# Side-Chain Determinants of a Minibinder Interface on UPF0125 Protein H0V78_13370

## The target, the starting design and the site

The target was UPF0125 protein H0V78_13370 from a Burkholderiales bacterium, and the binder was an 84-residue helical minibinder. All structures and binding outcomes described here were computed by a structure prediction model; none was measured.

Target sequence: MRRPNEALITVEIVYATVDAQTLIAMQVEARTTAAQAIAQCGILRQHPEIAKADIGIFGRPVRSDTVLRDHDRIEIYRPLINDPKHQRQSRARSSLKR

Starting design: MSMEEKLKEVRKILFEKIQKGEAGKPVQAAFFIVDYFLRKIRKGEKITKREVRRGIRHLKRKMKYRDEEVDLAIEVLEELAEEQ

The predicted pose of the binder on its target:
Amino acid sequence: MRRPNEALITVEIVYATVDAQTLIAMQVEARTTAAQAIAQCGILRQHPEIAKADIGIFGRPVRSDTVLRDHDRIEIYRPLINDPKHQRQSRARSSLKR
Amino acid sequence: MSMEEKLKEVRKILFEKIQKGEAGKPVQAAFFIVDYFLRKIRKGEKITKREVRRGIRHLKRKMKYRDEEVDLAIEVLEELAEEQ
């Protein structure tokens, strides 16, 4: 017997470390957190390096304990390999067009 | 160039920095937002001016410094918003 009144929401998880972006669509219980959805989808087994990764929703950083809303798309950020200070202080001298 | 082609080109530029490990959070956020709208265009799904402007606002909030690739993404997204 399932518990009454548990609503399901649809969420997505996207991760850009593969040649084609990994996008996982899933249903989770209402009040599921971002961390819970990531754990439920199995991506940590395939990509253990993201266990400490920062996450966002629609370009905004969020905490792992953020409660998801229907149609949220969780973005898993790659760790930065190159020095952020080097990147942050630089301006491209050449015109980079489109 | 069509809007789809512009978004695809910008996504490619952003993804290349991500693949090289040279992309900080602003570049990655821009990639995710550009990819989101590119997927909607390809599926024929509705895009509103409001949601595009929200994406642009989020990208601008993260910038302690200006990144040329993020600026390019913002320019294309501003055009997308104008078309809605």

The target site combined strand residues, among them Val14, Ala16, Gln21, Arg73, Glu75 and Ile76, with loops carrying Asp54, Phe58, Arg60, Tyr77 and Arg78. It therefore offered greasy and aromatic surface interspersed with charge and exposed backbone.

Most of the binder's contacts came from its helix 2. There, Phe31 and Phe32 lay against the strands, Ile33, Tyr36 and Phe37 met target Phe58, and Asp35 formed a salt bridge with target Arg73. Lys25 paired with target Asp54, and Gln28 reached the target backbone at Arg78. Helix 1 contributed Phe15 and Ile18, and helix 3 contributed Arg54 and His58. Each variant below was built on the incumbent, the best design up to that point.

## 1. Tyrosine 65 to glutamate

This variant carried one mutation in a binder loop, tyrosine 65 to glutamate. Computed binding was essentially unchanged, and the incumbent was retained. Neither side chain held a lasting contact with the target, which probably explains why exchanging an aromatic ring for a negative charge mattered so little. Only small rearrangements appeared elsewhere, such as the loss of packing between binder Phe15 and target Asp19.

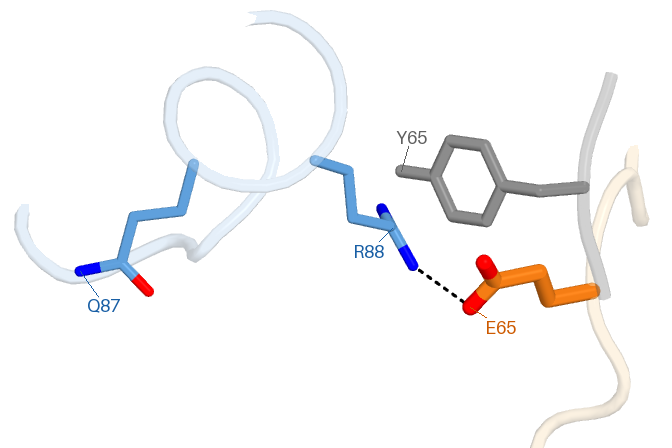
Close-up of tyrosine 65 to glutamate, with the old side chain in gray, the new one in orange and target residues Gln87 and Arg88 in blue. In every panel, a dashed line is a polar contact in that particular model; the discussion ignores those that don't recur across predictions.

## 2. Phenylalanine 31 to alanine

The mutation of phenylalanine 31 to alanine, in helix 2, came out behind in the prediction, and the incumbent stayed in place. Phe31 had packed against target Ala16 and Gln21, whereas Ala31 made no steady contact. The likely reason is lost bulk: a methyl group is too small to replace the ring. Binder Phe32 gained contact with target Tyr15, but this did not restore the predicted binding.

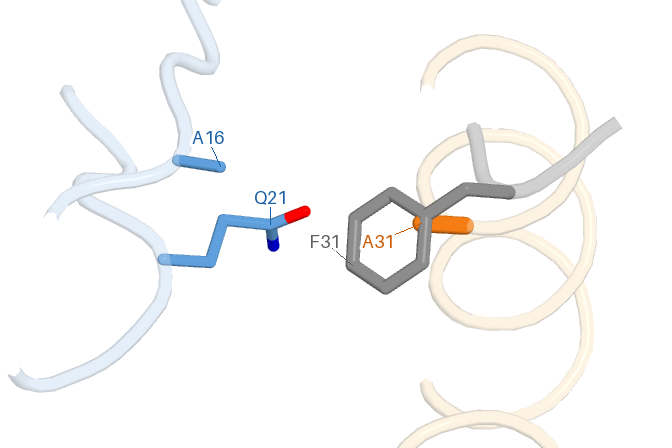
Close-up of phenylalanine 31 to alanine beside target residues Ala16 and Gln21.

## 3. Glutamine 28 to arginine

Glutamine 28 to arginine, also in helix 2, was predicted to be severely damaging, so the incumbent was kept. The glutamine side chain had hydrogen-bonded to the backbone of target Arg78 while packing on Tyr77 and Arg78. With arginine, the model no longer settled on a credible binding arrangement, so no replacement contacts could be read. A plausible cause is the placement of a larger, positively charged side chain close to the target's own Arg78.

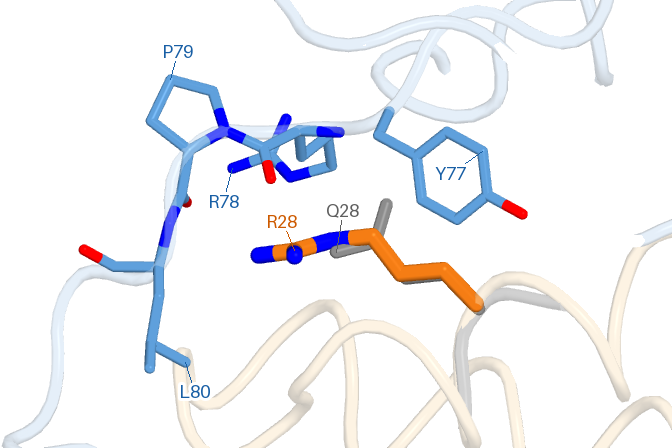
Close-up of glutamine 28 to arginine, the variant laid onto the earlier design's pose, with target residues Tyr77, Arg78, Pro79 and Leu80.

## 4. Glutamate 9 to asparagine with glutamine 28 to leucine

Two mutations were combined here, glutamate 9 to asparagine in helix 1 and glutamine 28 to leucine in helix 2. The pair was far inferior by the score and did not displace the incumbent. Glu9 had made no steady target contact, while Gln28 had bonded to the backbone of target Arg78. Leucine cannot form a side-chain hydrogen bond, which may have contributed, although the pair was not separated and its binding pose was unreliable.

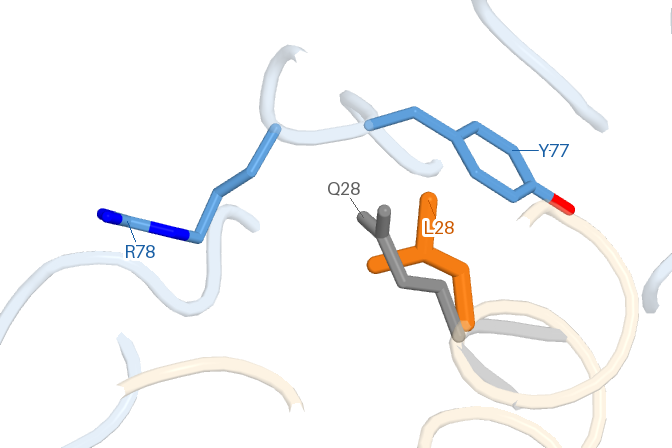
Close-up of glutamine 28 to leucine, the variant laid onto the earlier design's pose, with target residues Tyr77 and Arg78.

## 5. Arginine 11 to lysine, phenylalanine 32 to arginine and glutamate 51 to threonine

This variant joined arginine 11 to lysine, phenylalanine 32 to arginine and glutamate 51 to threonine. Computed binding went down sharply, and the incumbent stood. Arg11 and Glu51 had only grazed target Gln21 and Phe58, respectively. Phe32 had been much more engaged, packing across target Val14, Glu75, Ile76 and Tyr77. Replacing that ring with a charged chain probably suited the greasy part of this surface poorly, but the three effects could not be separated.

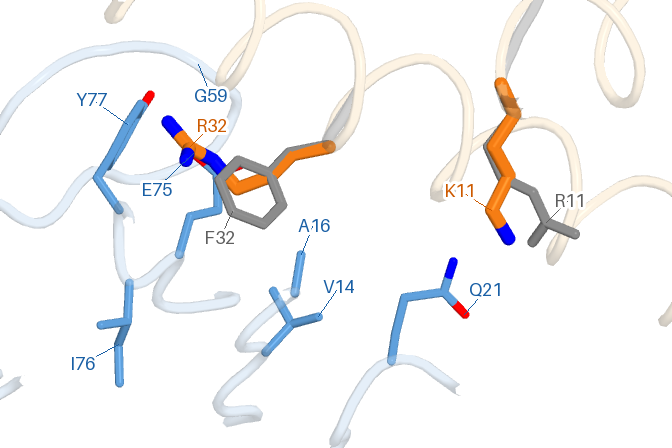
Close-up of phenylalanine 32 to arginine and arginine 11 to lysine, the variant laid onto the earlier design's pose, with target residues Val14, Ala16, Gln21, Gly59, Glu75, Ile76 and Tyr77.

## 6. Phenylalanine 31 to threonine

Phenylalanine 31 to threonine was predicted to be tolerated, with no meaningful change in standing, and the incumbent was retained. Thr31 kept only a marginal contact with target Gln21, and the binder shifted on the surface. The salt bridge between binder Asp35 and target Arg73 disappeared, while binder Phe32 gained packing on target Tyr15, Ala16 and Gln21. These new contacts may have offset the losses.

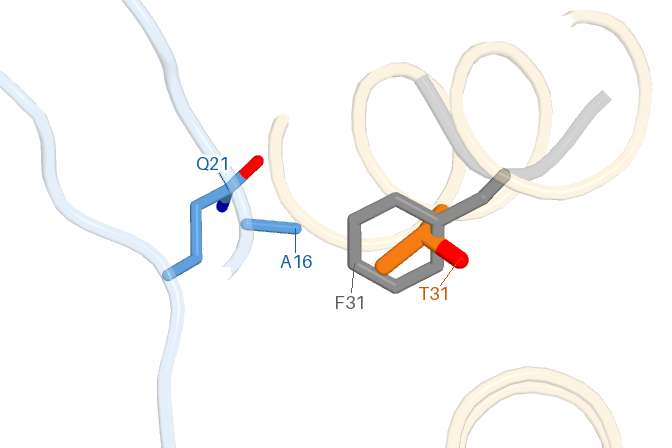
Close-up of phenylalanine 31 to threonine beside target residues Ala16 and Gln21.

## 7. Tyrosine 36 to glutamate, phenylalanine 37 to lysine and glutamate 68 to leucine

The next variant combined tyrosine 36 to glutamate, phenylalanine 37 to lysine and glutamate 68 to leucine. A large predicted loss followed, leaving the incumbent unchanged. Tyr36 had packed on target Phe58 and Arg73, and Phe37 on Phe58, whereas Glu68 had no steady target contact. Putting two charged side chains in place of aromatic ones probably weakened the match to Phe58. The individual contributions remained unknown, and no dependable new pose emerged.

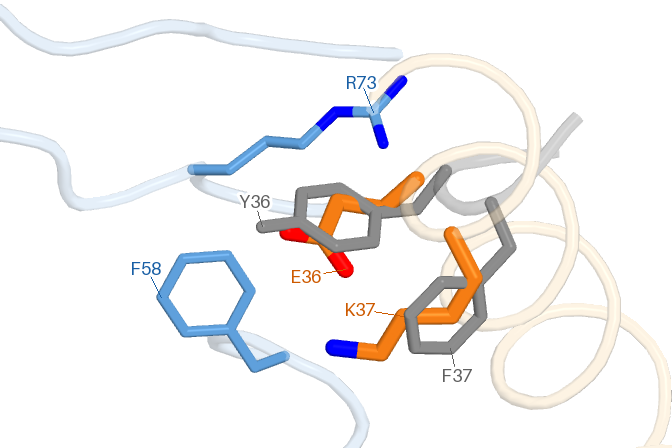
Close-up of tyrosine 36 to glutamate and phenylalanine 37 to lysine beside target residues Phe58 and Arg73.

## 8. Glutamine 28 to tryptophan with aspartate 35 to tyrosine

Glutamine 28 to tryptophan was paired with aspartate 35 to tyrosine, both in helix 2. The variant came out far behind in the prediction, so the incumbent held. Gln28 had supplied a hydrogen bond to the backbone of target Arg78, and Asp35 a salt bridge with target Arg73. Tyrosine lacks the negative charge needed for that salt bridge, one possible contributor to the loss. The bulky tryptophan may have been another, and the prediction gave no trustworthy contacts by which to judge.

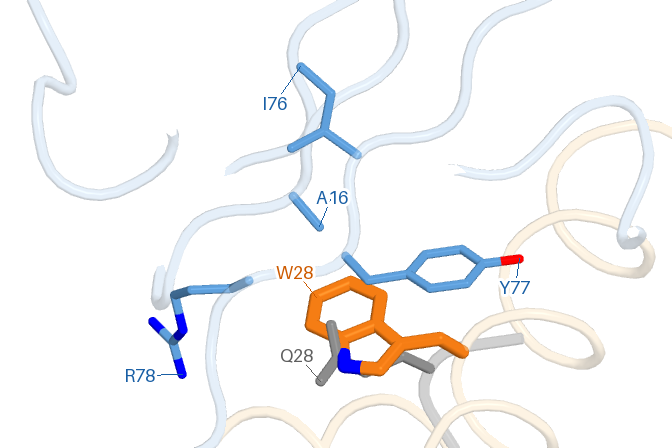
Close-up of glutamine 28 to tryptophan beside target residues Ala16, Ile76, Tyr77 and Arg78.

## 9. Phenylalanine 15 to tyrosine

Phenylalanine 15 to tyrosine, a single mutation in helix 1, gave a clear predicted gain, and the variant became the new incumbent. Phe15 had packed on target Ala16 and Asp19. Tyr15 kept the contact with Ala16, added packing on Gln21, and hydrogen-bonded through its side chain to the backbone of target Thr17 and Ala20. The added hydroxyl group probably accounts for the benefit, since it brought polar contacts without sacrificing the ring.

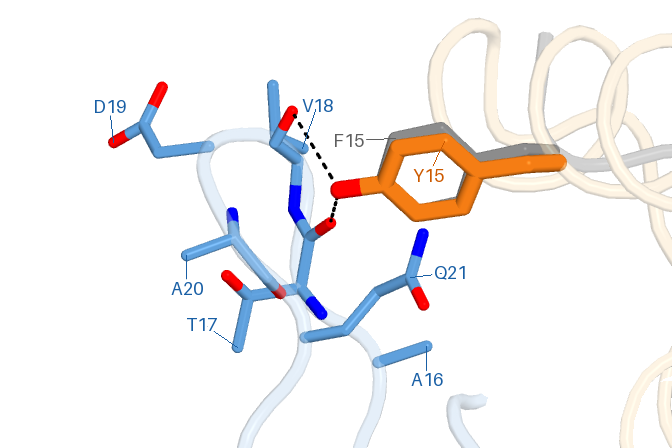
Close-up of phenylalanine 15 to tyrosine, with target residues Ala16, Thr17, Val18, Asp19, Ala20 and Gln21.

## 10. Isoleucine 33 to glutamine

Isoleucine 33 to glutamine, in helix 2, was inferior by the score, and the Tyr15 design remained the incumbent. Ile33 had packed on target Phe58; Gln33 merely skimmed Phe58 and Gly59. The polar side chain was probably a poorer partner for the aromatic ring. Backbone hydrogen bonds from binder Lys20 and Gly21 to target Ile81 and Asn82 were also lost, despite a new bond from binder Lys62 to the backbone of Gly59.

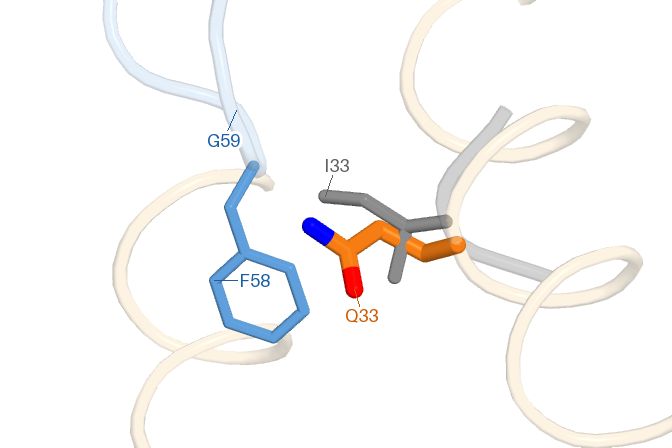
Close-up of isoleucine 33 to glutamine beside target residues Phe58 and Gly59.

## 11. Tyrosine 15 to phenylalanine, phenylalanine 32 to isoleucine and arginine 39 to tyrosine

Here tyrosine 15 to phenylalanine, phenylalanine 32 to isoleucine and arginine 39 to tyrosine were made together. Computed binding fell heavily, and the incumbent was kept. The first mutation removed the hydroxyl that had bonded to the target backbone. The second replaced a ring that had packed on Val14, Glu75, Ile76 and Tyr77, and the third altered a side chain resting on Leu23. Loss of aromatic surface at position 32 may have contributed, but the model offered no reliable pose and the mutations were not tested separately.

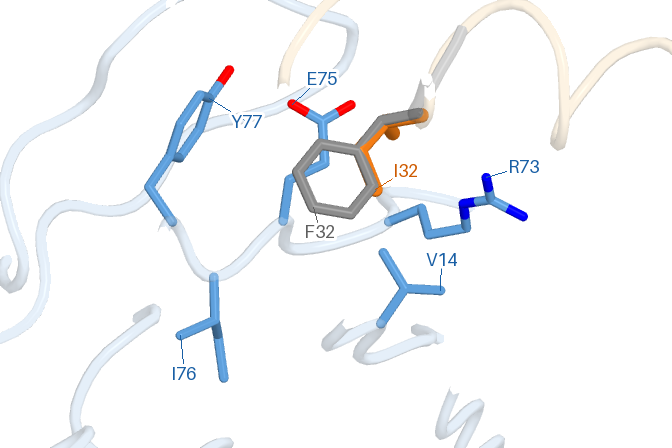
Close-up of phenylalanine 32 to isoleucine, the variant laid onto the earlier design's pose, with target residues Val14, Arg73, Glu75, Ile76 and Tyr77.

## 12. Lysine 25 to tryptophan with glutamine 28 to tyrosine

This variant introduced two aromatic residues, through lysine 25 to tryptophan and glutamine 28 to tyrosine. The pair was predicted to be strongly damaging, and the incumbent survived. Trp25 gained packing on target Gly59, Arg60 and Pro61 but gave up the salt bridge with Asp54. Tyr28 still packed on Tyr77 but lost the hydrogen bond to the backbone of Arg78. Greater aromatic contact apparently did not compensate for these lost polar interactions.

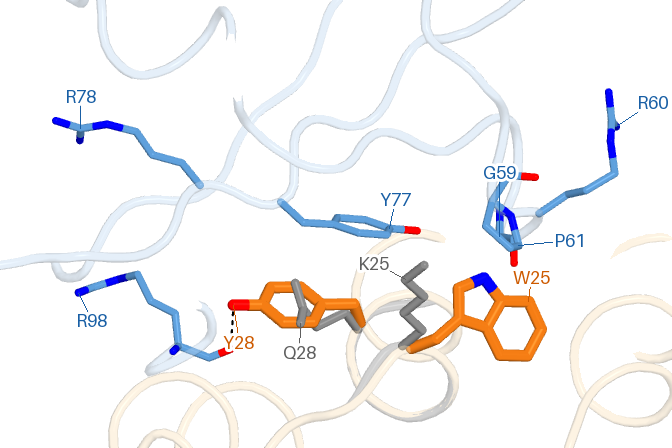
Close-up of lysine 25 to tryptophan and glutamine 28 to tyrosine, the old binder laid onto the new pose, with target residues Gly59, Arg60, Pro61, Tyr77, Arg78 and Arg98.

## 13. Lysine 25 to asparagine with phenylalanine 31 to tyrosine

Lysine 25 to asparagine and phenylalanine 31 to tyrosine were combined in helix 2. The variant came out plainly ahead in the prediction and became the incumbent. Asn25 exchanged the salt bridge with target Asp54 for a hydrogen bond and still packed on Tyr77. Tyr31 gained a hydrogen bond to target Gln21 but lost its packing on Ala16, which Phe32 now contacted. Both new residues could pair with polar neighbors, a plausible source of the gain, though their shares were unresolved.

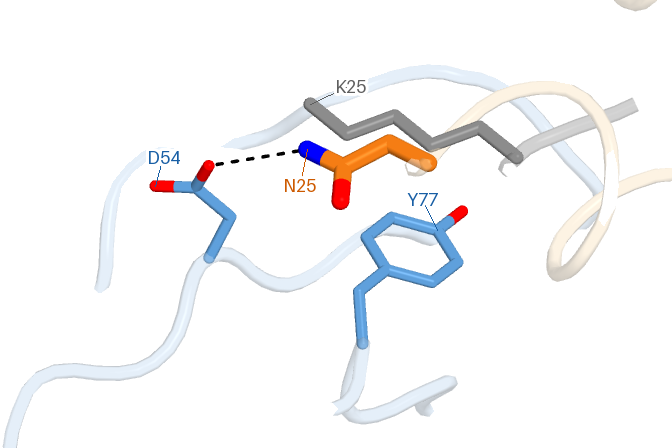
Close-up of lysine 25 to asparagine beside target residues Asp54 and Tyr77.

## 14. Isoleucine 33 to aspartate with glutamate 51 to arginine

Isoleucine 33 to aspartate was joined by glutamate 51 to arginine in helix 3. This brought a predicted loss, and the incumbent was retained. Asp33 abandoned the packing on target Phe58 and sat near Glu75, where two negative charges would be expected to repel. Arg51 did gain packing on Phe58, but the pose shifted and binder Phe37, Arg54 and His58 lost their contacts with that same residue.

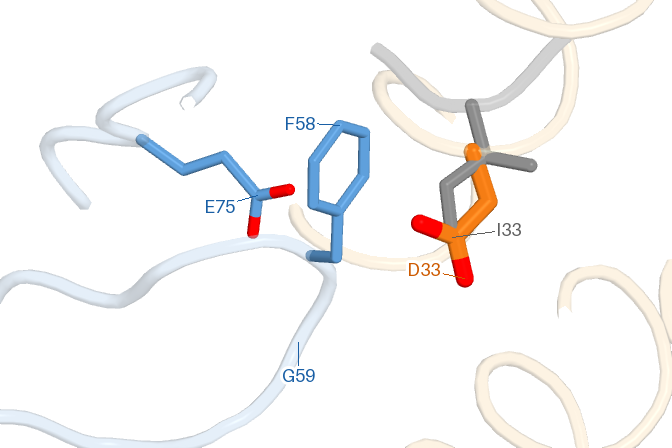
Close-up of isoleucine 33 to aspartate beside target residues Phe58, Gly59 and Glu75.

## 15. Asparagine 25 to histidine, alanine 29 to methionine and arginine 61 to phenylalanine

The mutations were asparagine 25 to histidine, alanine 29 to methionine and arginine 61 to phenylalanine. Together they were far inferior by the score, so the incumbent remained. His25 kept its packing on target Tyr77 but lost the hydrogen bond to Asp54. Met29 reached Gly59 as well as Tyr77, while position 61 had no steady target contact before or after. The larger side chains at 25 and 29 may have forced the observed shift in pose, which also cost Ile33 its packing on Phe58.

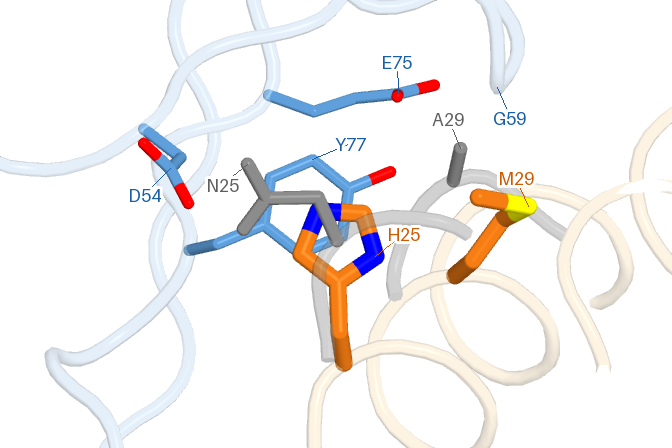
Close-up of asparagine 25 to histidine and alanine 29 to methionine, with target residues Asp54, Gly59, Glu75 and Tyr77.

## 16. Methionine 1 to proline, tyrosine 31 to phenylalanine and glutamate 68 to aspartate

This variant combined methionine 1 to proline, tyrosine 31 to phenylalanine and glutamate 68 to aspartate. It was predicted to be advantageous by a clear margin and took over as the incumbent. Phe31 gave up the hydrogen bond to target Gln21 but packed on both Ala16 and Gln21, and binder Tyr15 regained packing on Gln21. Better hydrophobic contact may have helped. Residue 1 did not touch the target, and residue 68 had barely done so, but neither mutation's effect was isolated.

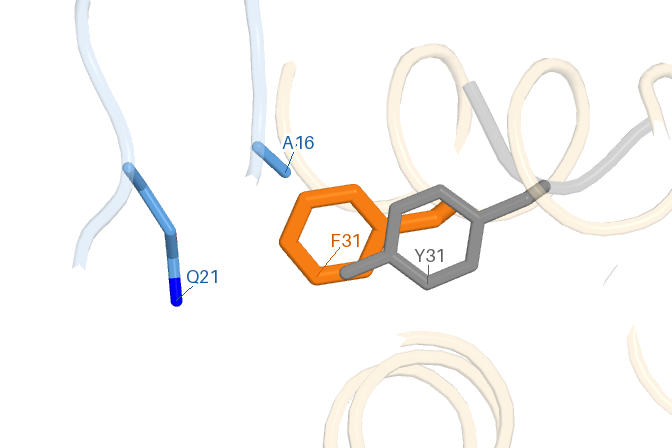
Close-up of tyrosine 31 to phenylalanine beside target residues Ala16 and Gln21.

## 17. Tyrosine 15 to threonine, isoleucine 18 to leucine and arginine 39 to valine

Tyrosine 15 to threonine, isoleucine 18 to leucine and arginine 39 to valine were introduced together. A steep drop in computed binding resulted, and the incumbent was kept. Tyr15 had bonded to the backbone of target Thr17, Val18 and Ala20; Thr15 made no steady contact, probably because it was too small. Leu18 kept its backbone hydrogen bond to Arg78 but lost packing on Ala16, and Val39 lost packing on Leu23. The combined loss could not be apportioned.

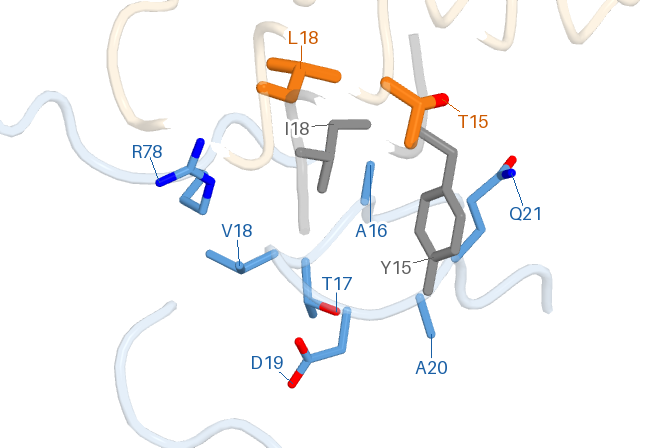
Close-up of tyrosine 15 to threonine and isoleucine 18 to leucine, with target residues Ala16, Thr17, Val18, Asp19, Ala20, Gln21 and Arg78.

## 18. Glutamine 28 to methionine

Glutamine 28 to methionine was tested alone and proved far worse in the prediction; the incumbent was unaffected. Met28 still packed on target Tyr77 but lost both the packing on Arg78 and the hydrogen bond to its backbone. Methionine's inability to replace that bond is the likeliest explanation. New contacts from binder Lys62 to Gly59 did not make up the deficit.

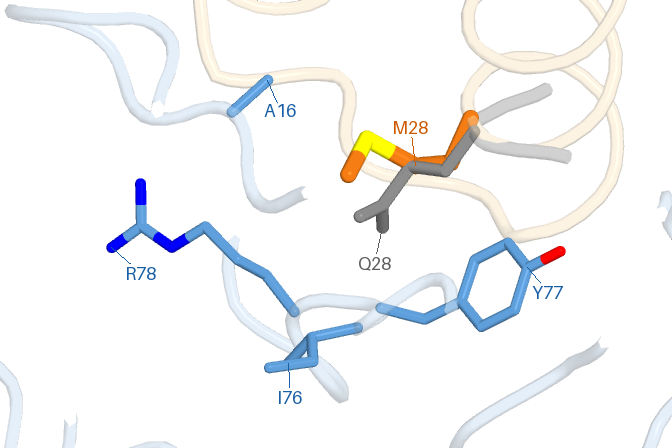
Close-up of glutamine 28 to methionine beside target residues Ala16, Ile76, Tyr77 and Arg78.

## 19. Arginine 54 to asparagine, histidine 58 to glutamine and aspartate 68 to glutamate

The mutations arginine 54 to asparagine, histidine 58 to glutamine and aspartate 68 to glutamate were combined. The variant was predicted to bind less well, and the incumbent stood. Asn54 barely met target Phe58, where Arg54 had packed. Gln58 still packed on Gly59 and Arg60 but lost the hydrogen bond to the backbone of Phe58. Weaker contact around Phe58 probably contributed; residue 68 touched nothing steadily in either form.

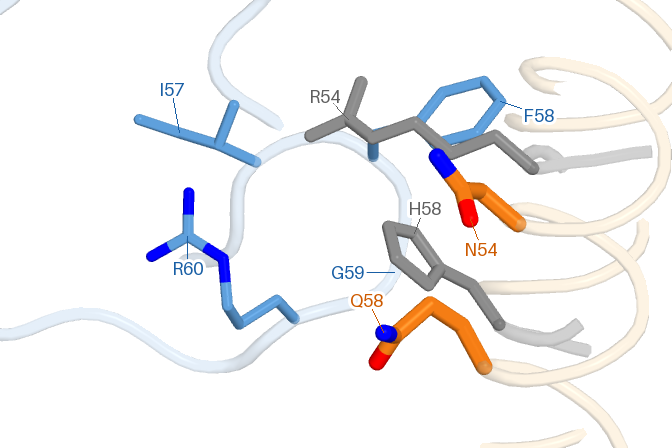
Close-up of histidine 58 to glutamine and arginine 54 to asparagine, with target residues Ile57, Phe58, Gly59 and Arg60.

## The best design and what the target favors

The best design was the variant carrying proline 1, phenylalanine 31 and aspartate 68, together with the earlier tyrosine 15 and asparagine 25. Its predicted binding was far better than that of the starting design, and its modelled interface was confident.

Final design: PSMEEKLKEVRKILYEKIQKGEAGNPVQAAFFIVDYFLRKIRKGEKITKREVRRGIRHLKRKMKYRDDEVDLAIEVLEELAEEQ

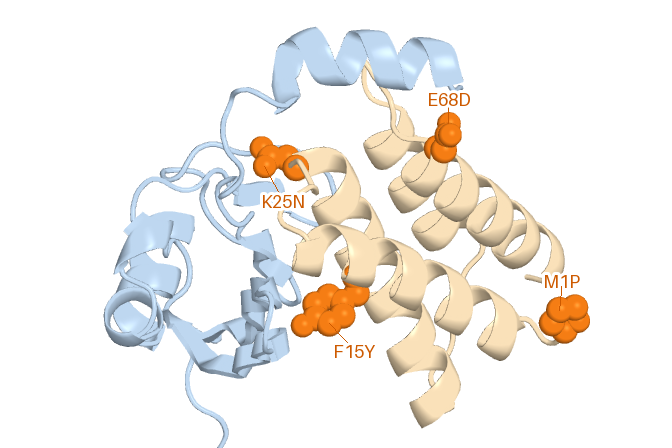
The whole final complex, with the target in pale blue, the binder in pale orange and the side chains that differ from the start shown as orange spheres.

The predictions favored a binder that combined aromatic packing with well-placed polar groups. Position 15 favored tyrosine, whose ring packed on the strands while its hydroxyl reached the target backbone; this was the clearest single gain. Position 28 favored glutamine. Arginine and methionine were each strongly unfavorable alone, and leucine, tryptophan and tyrosine appeared only in failing combinations.

Position 31 was more forgiving. Phenylalanine, tyrosine and threonine all occurred in competitive designs, but alanine was too small. Position 32 appeared to need a broad aromatic side chain over Val14, Glu75 and Tyr77, although its replacements were never tested alone. Near Phe58, the predictions favored a hydrophobic residue at 33 and probably aromatic ones at 36 and 37. Arg54 and His58 seemed useful beside them, with less certainty.

Asparagine at 25 suited Asp54 within a successful combination, while aspartate at 35 offered a charge partner for Arg73. The predictions advised against removing the polar contact at 28, placing polar or negative groups at 33, or assuming that a larger side chain would bind better. Positions 1, 65 and 68 made little or no direct contact, so they offered few lessons about the interface itself.